Student: A leucine on one of the target's helices sits right against the nanobody in this complex. The target is a bacterial HPr family phosphocarrier protein: MNRLFKNVVIINDLGLHARAAAMVSKIVQNAAAGVWMMKDGERIDAASVLDILTLAGSKGSKIRIEIEDPSDSDILDELASLIENGFGE

The starting nanobody, numbered sequentially along its chain, is: QVQLQESGGGLVQAGGSLRLSCAASGRTFSISSMGWFRQAPGTEREFVAAINWDFGNAYYADSVKGRFTISIDKAKNTVYLQMNSLKPEDTAVYYCAASDPSGKRKPVEYWGQGTQVTVSS

Predicted complex (target, then binder):
């Protein structure tokens, strides 16, 4: 099943800090179309480190990852795995 | 193109306050967020604070949380950094940054030239 979104929860103590935001941005740069992250109804462009940081995702935060193009389903899965694994932290 | 100009840096005693400003000019309508970074001699540039242009949400590095406040004035295309309870460790060149994700797979990041903040003991 090719999903256009996944819901994940931040599990690492430092949350969406600068290193985590950079890791997200790096993965997103390989996407064919837009990739978005949402928290509490606020939506940002996941290609932008600054935008990701402004989500202020702390441990326990519920994040929705969205892709615009189904061909980016591998990008969606990689991002979800990165977050679910706590950014390797 | 976007140009960023920082101001407000200077020399201050530990425990003091400074307010930095960063004015954006040019094609600013697509800026999604702005923020501040800093770099002390012999170190990597580090994140200080960011603010989302649309929502106004702010995020801070742990080292400045509770002491620094980022804010925006959309009418002036300006971001501010109010720095209180300054410590010698806050001494650095402070750089304003802006993100423009429009039309690109890799967002365009703009940087100012930097403003020196020196906190003496």
């Amino acid at each position: 099943m090719n999903r256009l979104f996944k819901n994940v929860v931040i599990i690492n103590d430092l949350g969406l800090h600068a290193r985590a935001a950079a890791m997200v941005s790096k993965i997103v740069q390989n996407a064919a179309a837009g990739v978005w992250m949402m928290k509490d109804g606020e939506r940002i462009d996941a290609a932008s480190v600054l935008d990701i940081l402004t989500l202020a995702g702390s441990k326990g935060s519920k994040i929705r990852i969205e892709i615009e193009d189904p061909s980016d389903s591998d990008i969606l899965d990689e991002l979800a795995s990165l977050i679910e694994n706590g950014f390797g932290e | 193109q976007v140009q960023l100009q920082e101001s407000g840096g200077g020399l201050v005693q530990a425990g003091g306050s400074l307010r930095l400003s960063c004015a954006a000019s040019g094609r600013t309508f697509s800026i999604s967020s702005m923020g501040w970074f800093r770099q002390a001699p012999g170190t990597e540039r580090e994140f200080v604070a960011a603010i989302n242009w649309d929502f106004g949400n702010a995020y801070y590095a742990d080292s400045v949380k509770g002491r620094f406040t980022i804010s925006i004035d959309k009418a002036k295309n300006t971001v501010y950094l109010q720095m209180n309870s300054l410590k010698p460790e806050d001494t650095a060149v402070y750089y304003c940054a802006a993100s423009d994700p429009s039309g690109k797979r890799k967002p365009v990041e703009y940087w100012g030239q930097g403003t020196q903040v020196t906190v003496s003991s």

What surrounds that leucine?

Tutor: It is target Leu50, and binder Ser33, Phe37 and Ser99 all lie against it. Its helix continues through Asp51, Leu53 and Thr54, beside a strand carrying Glu42 to Asp45. All structures and binding outcomes here are computational estimates, and none has been measured. Each design mutates the binder and is compared with the baseline, the best design so far.

Student: Should p.Asn52Ser bind worse than the baseline?

Tutor: No, the prediction is about the same, and the baseline stays. In CDR2, Asn52 touches target Thr54 and hydrogen-bonds to it. Serine keeps the touch without the bond, so that bond seems dispensable on its own.

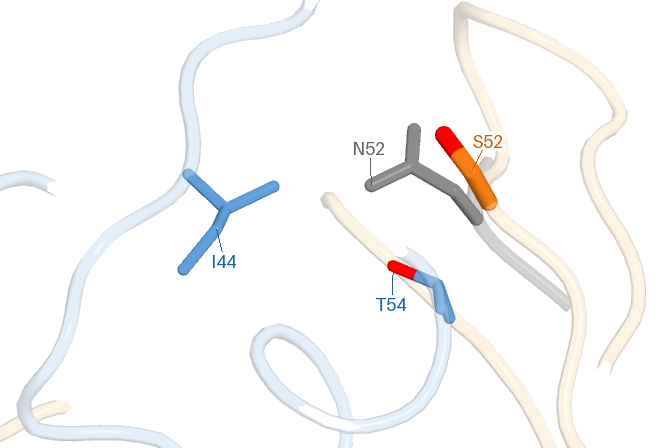
Binder p.Asn52Ser near target Ile44 and Thr54, with the old side chain gray, the new one orange and target residues blue. These views use one predicted model apiece and draw its polar contacts as dashes; the discussion ignores those that don't recur across predictions.

Student: Would p.Asn57Pro with p.Lys106Arg make the binder better?

Tutor: Probably not; it looks far worse. Proline cannot donate the hydrogen bond that Asn57 in CDR2 makes to target Glu42, while arginine in CDR3 still rests against target Gln29, as lysine does. The proline is the likelier culprit, though neither mutation appears alone.

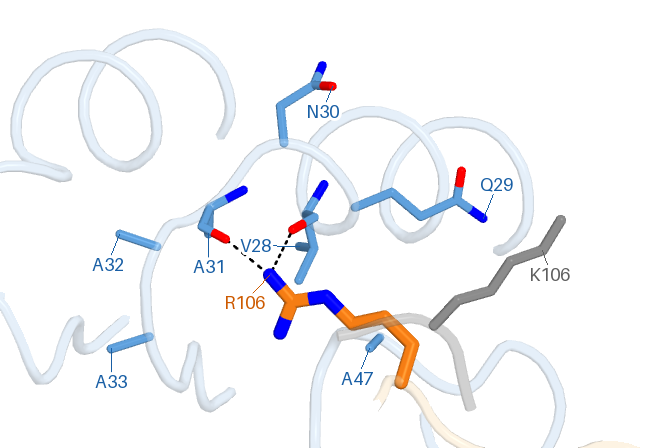
Binder p.Lys106Arg near target Gln29, Ala31 and Ala47.

Student: Should I expect p.Gly35Asn with p.Ile51Leu to boost binding?

Tutor: No, expect a steep decline. Gly35 in CDR1 only grazes target Leu50, and Ile51 in CDR2 grazes target Thr54. The variant has no reliable placement on the target, so I can only suggest that a side chain at 35 crowds the leucine.

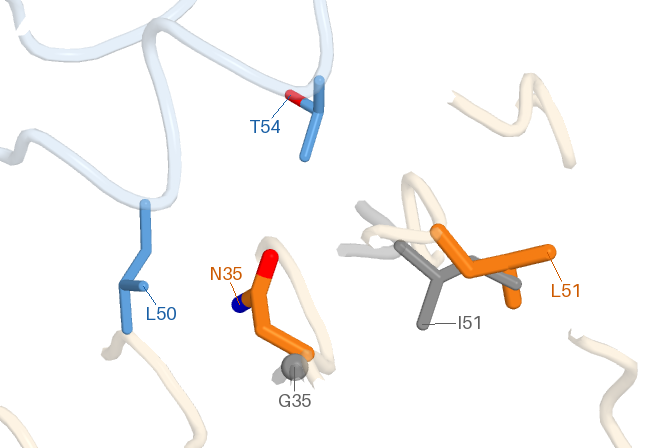
Binder p.Gly35Asn and p.Ile51Leu near target Leu50 and Thr54.

Student: How does binding shift, if at all, with p.Asn52Ile?

Tutor: Predicted binding shifts sharply downward. Asparagine sits against target Thr54, but with isoleucine the complex has no dependable arrangement. Since serine is tolerated, a branched, nonpolar side chain may be a worse problem than the missing hydrogen bond.

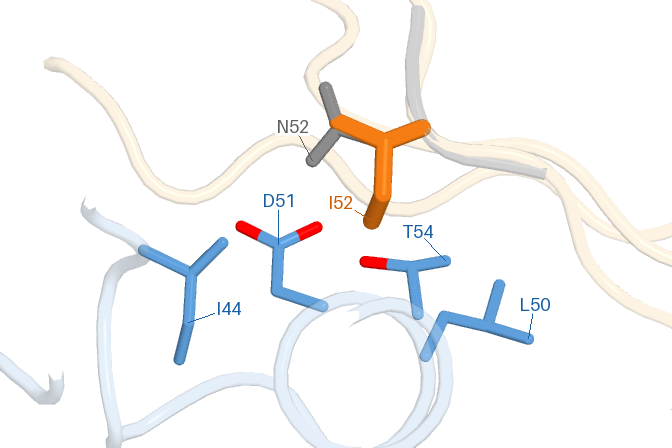
Binder p.Asn52Ile, laid onto the earlier design's pose, near target Ile44, Asp51 and Thr54.

Student: Does p.Ala50Trp make the association less stable?

Tutor: Yes, it is predicted to be far less stable. Binder Ala50 in CDR2 lightly brushes target Leu50, Leu53 and Thr54. With tryptophan, no convincing complex emerges, probably because the space against that helix is too shallow for its rings.

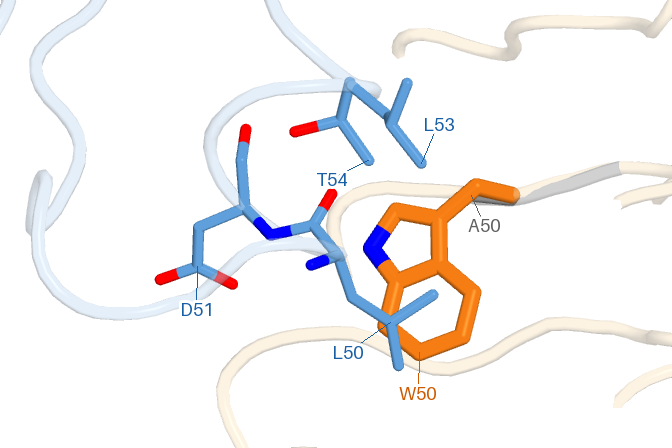
Binder p.Ala50Trp, laid onto the earlier design's pose, near target Leu50, Leu53 and Thr54.

Student: Should p.Asn57Ser with p.Pro101Arg bind worse than the baseline?

Tutor: No, it should bind far better, and it becomes the baseline with both mutations. Serine keeps the hydrogen bond to target Glu42 using a shorter side chain. In CDR3, Pro101 lies against target Asp45, whereas arginine finds no consistent partner in this model. These contacts don't explain so large a gain.

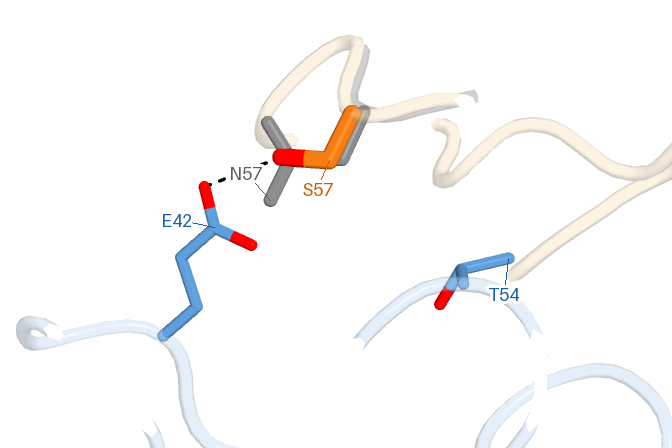
Binder p.Asn57Ser near target Glu42 and Thr54.

Student: Would p.Ser33Thr with p.Ser99Thr improve the binder?

Tutor: Probably not; it looks much worse. The hydrogen bonds survive, from 33 in CDR1 to target Asp51 and from 99 in CDR3 to target Ser48. However, 99 leaves target Leu50, binder Asn52 loses its bond to target Thr54, and binder Tyr59 leaves target His17, although binder Arg101 now touches target Asp45. The extra methyl groups may nudge a tight fit out of line.

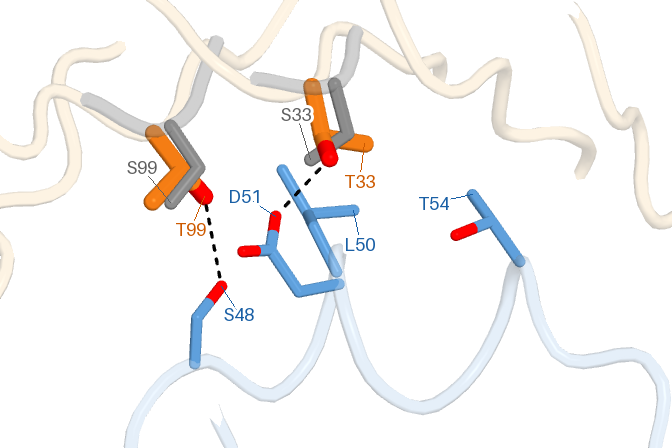
Binder p.Ser33Thr and p.Ser99Thr near target Ser48, Leu50 and Asp51.

Student: Should I expect a boost from p.Phe55Tyr?

Tutor: Yes, a boost is likely, and this becomes the baseline. The CDR2 ring still rests against target Glu42, and the added hydroxyl allows a hydrogen bond to the backbone of target Arg43. That plausibly explains the gain, since an exposed strand backbone offers polar partners that phenylalanine cannot use.

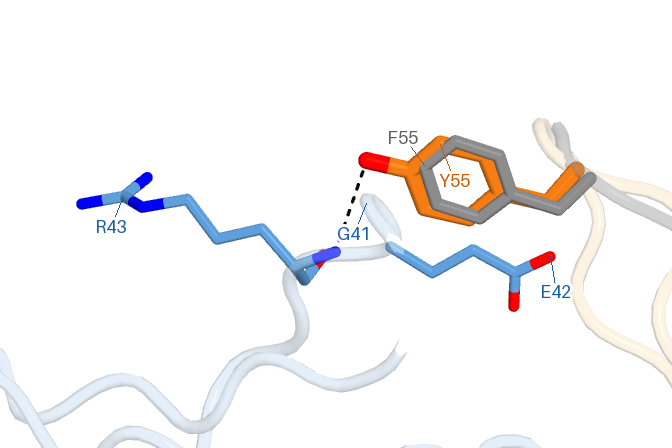
Binder p.Phe55Tyr near target Gly41, Glu42 and Arg43.

Student: Which way, if any, does binding move with p.Asp100Ala and p.Glu109Met?

Tutor: It moves upward in the prediction, and both CDR3 mutations join the baseline. Position 100 has no lasting target contact either way. Glu109 only skims target Val49 and Leu50, while methionine settles against Leu50. Binder Lys106 also gains contact with target Ala47 and a bond to the backbone of target Ala31. Better cover for the leucine could help, as could shedding negative charge near an acidic surface; the pair doesn't separate these.

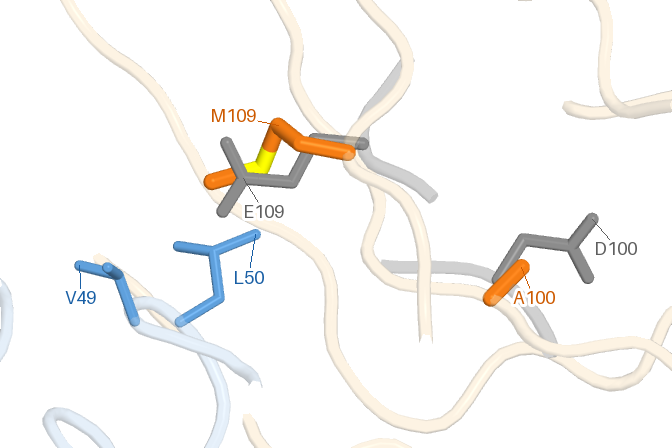
Binder p.Glu109Met and p.Asp100Ala, with target Val49 and Leu50.

Student: Do p.Gly35Val and p.Asn52Leu destabilize the association?

Tutor: Yes, the modelled association is much less stable. Valine presses on target Leu50, and leucine at 52 touches target Glu42, Ile44 and Thr54 without asparagine's hydrogen bond. Other nonpolar contacts appear too, but binder Ser33 loses target Leu50 and its bond to the Asp51 backbone, and binder Tyr59 loses target Leu53. The added bulk seems to displace existing contacts.

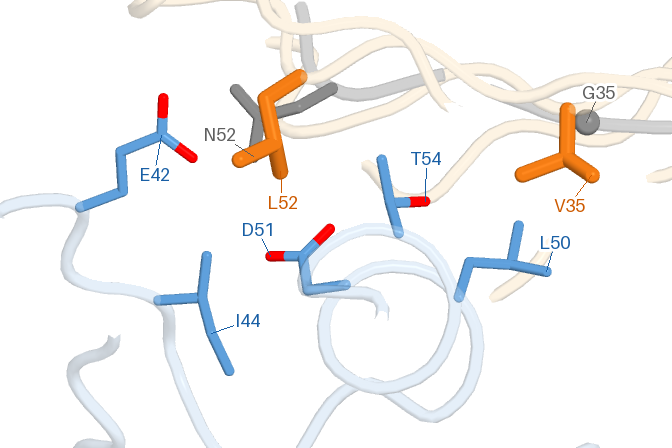
Binder p.Asn52Leu and p.Gly35Val near target Ile44, Leu50 and Thr54.

Student: Should p.Ser32Arg with p.Ser33Arg fall below the baseline?

Tutor: Yes, far below in predicted binding. Both CDR1 serines hydrogen-bond to target Asp51, and Ser33 also touches target Leu50. Arginine complements aspartate in charge, yet this variant has no trustworthy position on the target. Such long side chains probably cannot fit where the serines do.

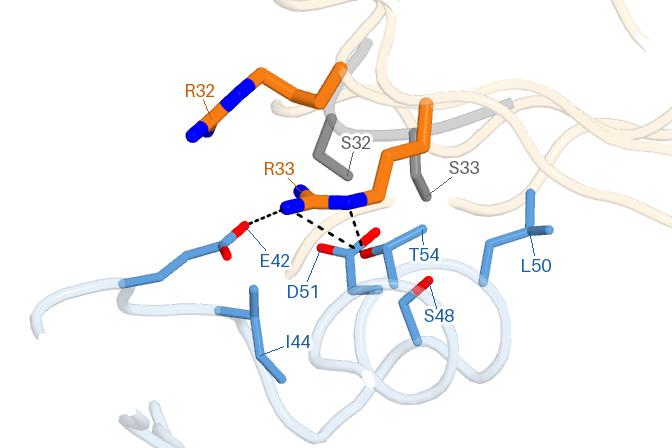
Binder p.Ser33Arg and p.Ser32Arg near target Leu50, Asp51 and Thr54.

Student: Would p.Tyr55Asn with p.Pro107Met make a better binder?

Tutor: Probably not; it looks far worse. Asparagine hardly reaches target Glu42 and lacks tyrosine's bond to target Arg43. In CDR3, methionine keeps proline's contacts with target Asp45 and Ser48 but loses Ala47. Binder Asn52, Ser99 and Lys106 also give up interactions, suggesting that both loops sit less well.

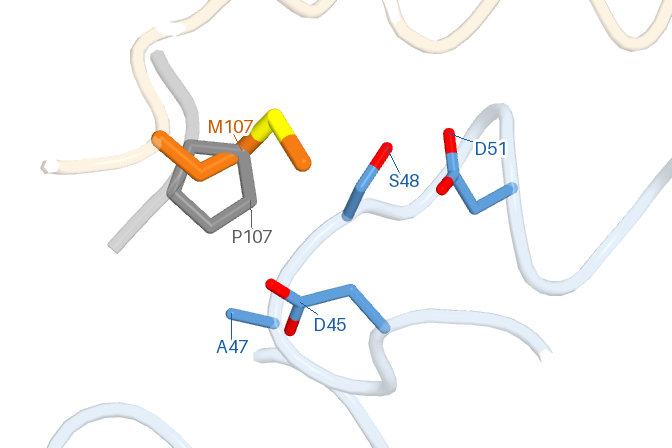
Binder p.Pro107Met near target Asp45, Ala47 and Ser48.

Student: Should I expect p.Ser33Gly with p.Tyr55Asp to strengthen binding?

Tutor: No, expect a large decline. Glycine loses serine's bonds to target Asp51 and only faintly contacts Leu50. Aspartate trades tyrosine's ring contact and backbone bond for a negative charge close to target Glu42, which should repel it. Binder Asn52 also loses its bond to target Thr54. Either mutation could be costly.

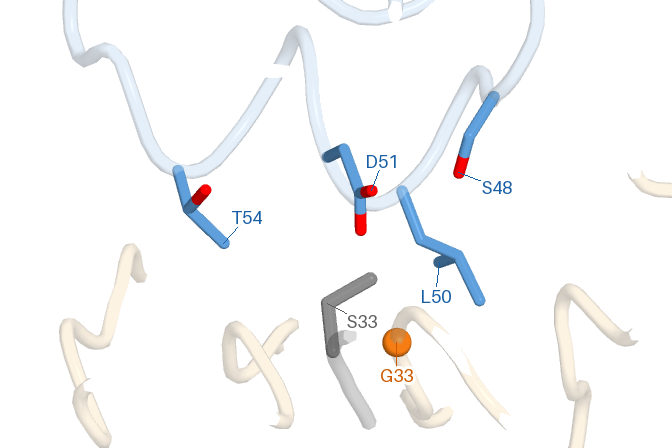
Binder p.Ser33Gly near target Ser48, Leu50 and Asp51.

Student: How does binding shift with p.Tyr55Asn and p.Lys106Asn?

Tutor: The prediction shifts downward. Asn55 hydrogen-bonds to target Glu42 here, but lacks the ring and the bond to target Arg43. Asn106 keeps target Ala47 while losing Gln29 and Ala31, perhaps because it is shorter than lysine. Binder Arg105 picks up target Ala32 and Ala33, but binder Asn52 loses its bond to target Thr54. The new contacts apparently don't cover the losses.

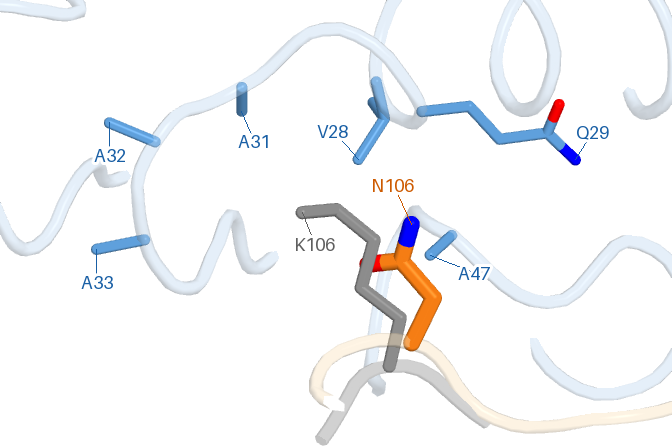
Binder p.Lys106Asn near target Gln29, Ala31 and Ala47.

Student: Does p.Ser33Asn make the association less stable?

Tutor: Yes, predicted stability falls. Asparagine still touches target Leu50 and Asp51 and bonds to the Asp51 side chain. It swaps serine's bond to the Asp51 backbone for bonds to the Leu50 backbone and to target Thr54. Binder Tyr59 gains contact with that threonine, while binder Asn52 loses its bond to it. Serine's compact fit seems to matter more than extra hydrogen bonding.

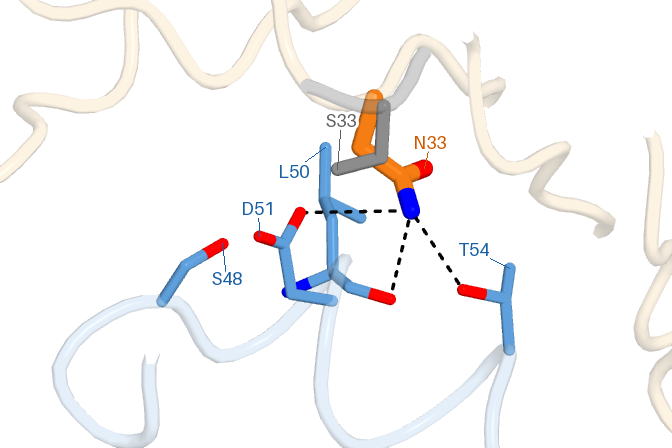
Binder p.Ser33Asn near target Leu50, Asp51 and Thr54.

Student: Should p.Arg101Thr bind worse than the baseline?

Tutor: No, it should bind about the same, so arginine stays. In the current baseline, Arg101 forms a salt bridge with target Asp45, whereas threonine has no persistent contact. The bridge seems to add little, perhaps because water competes for both charges.

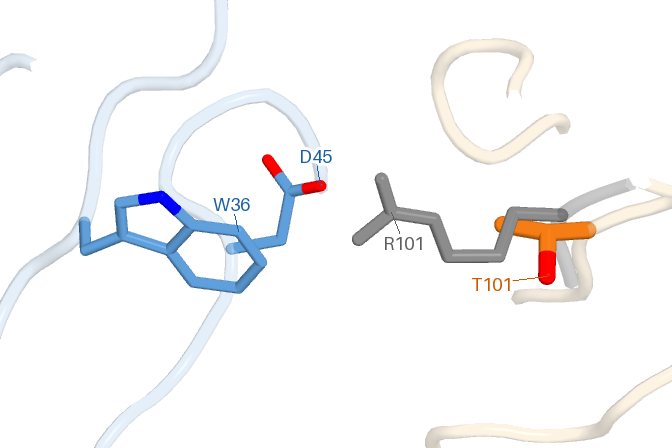
Binder p.Arg101Thr near target Trp36 and Asp45.

Student: Would p.Ser57Tyr with p.Pro107Ile make the binder better?

Tutor: Probably not; it looks much worse. Tyrosine leans on target Glu42 without serine's hydrogen bond. Isoleucine keeps proline's contacts with target Asp45, Ala47 and Ser48, but binder Lys106 loses target Ala31 and Ala47, and binder Ser33 loses its bond to the target Asp51 backbone. Proline's rigidity may help position the neighboring lysine, though the tyrosine could also be responsible.

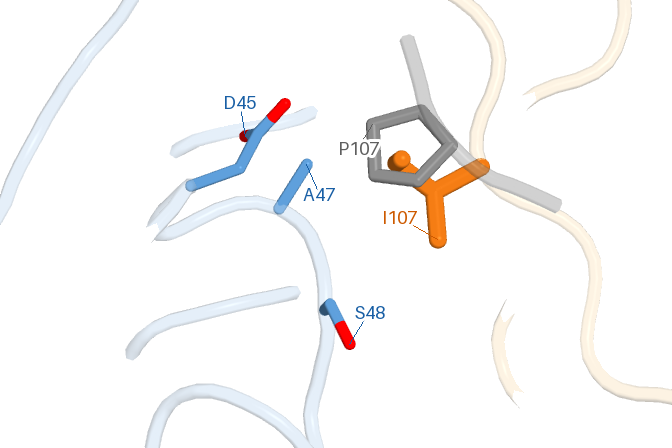
Binder p.Pro107Ile near target Asp45, Ala47 and Ser48.

Student: Should I expect a boost from p.Ser33Ala with p.Ser57Trp?

Tutor: No, expect a severe decline. Alanine still touches target Leu50 and Asp51, and tryptophan touches target Glu42, but the hydrogen bonds of both serines are gone. Nonpolar contact appears to be a poor substitute for a hydroxyl beside these acidic residues.

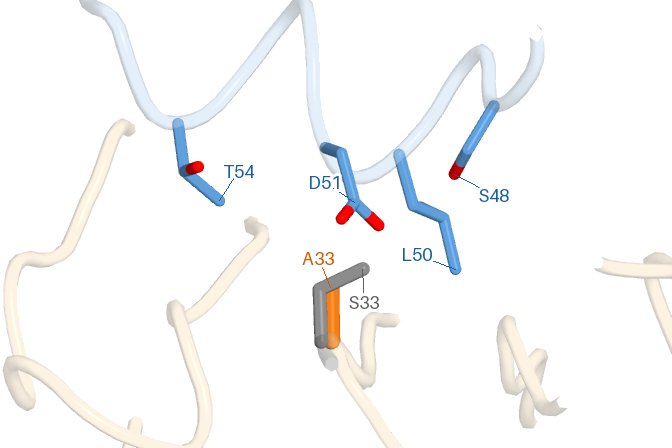
Binder p.Ser33Ala near target Leu50 and Asp51.

Student: Does binding shift at all with p.Gly35Arg?

Tutor: It is predicted to drop steeply. Glycine just brushes target Leu50, and with arginine there is no credible binding arrangement. This mutation stands alone and agrees with the paired asparagine and valine designs, suggesting that the leucine needs the room glycine leaves.

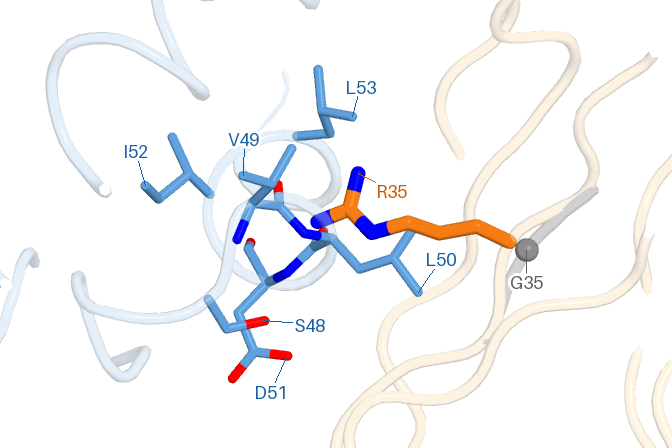
Binder p.Gly35Arg, laid onto the earlier design's pose, near target Val49, Leu50 and Leu53.

Student: Which design comes out best overall?

Tutor: The one carrying p.Phe55Tyr, p.Asn57Ser, p.Asp100Ala, p.Pro101Arg and p.Glu109Met. It is predicted to bind far better than the start, with a confidently modelled interface: QVQLQESGGGLVQAGGSLRLSCAASGRTFSISSMGWFRQAPGTEREFVAAINWDYGSAYYADSVKGRFTISIDKAKNTVYLQMNSLKPEDTAVYYCAASARSGKRKPVMYWGQGTQVTVSS

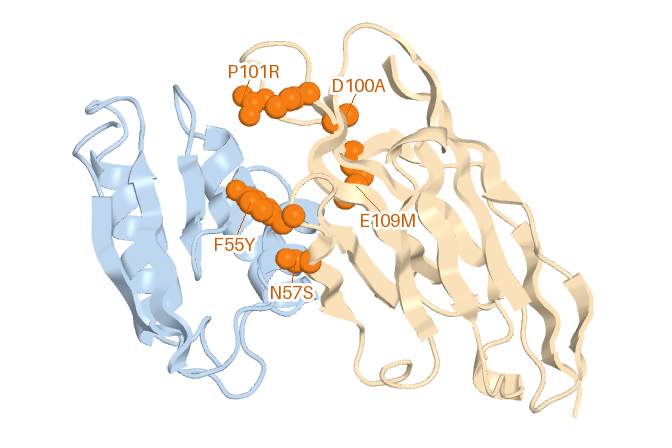
The whole final complex, with the target pale blue, the binder pale orange and side chains that differ from the start as orange spheres.

Student: What does this target want from a binder?

Tutor: The predictions favor a close fit around its helix. Target Leu50 is enclosed by binder Ser33, Phe37, Ser99 and Met109, and target Leu53 meets binder Phe47 and Tyr59, though those aromatic residues are never varied. Binder Gly35 and Ala50 appear to need to stay small, and position 52 suits a small polar residue, asparagine or serine.

Around that core, they favor short hydroxyl side chains: binder Ser32 and Ser33 for target Asp51, binder Ser57 for target Glu42, and binder Ser99 for target Ser48. Binder Tyr55 adds a ring against target Glu42 and a bond to the Arg43 backbone. Binder Lys106 and Pro107 are worth keeping near target Ala47, although the evidence comes from paired mutations, while the salt bridge from binder Arg101 looks optional.

The predictions argue against adding bulk facing the helix, replacing the hydrogen-bonding serines, or bringing negative charge near target Glu42. Extra contacts seem to be of little use when they disturb that close fit.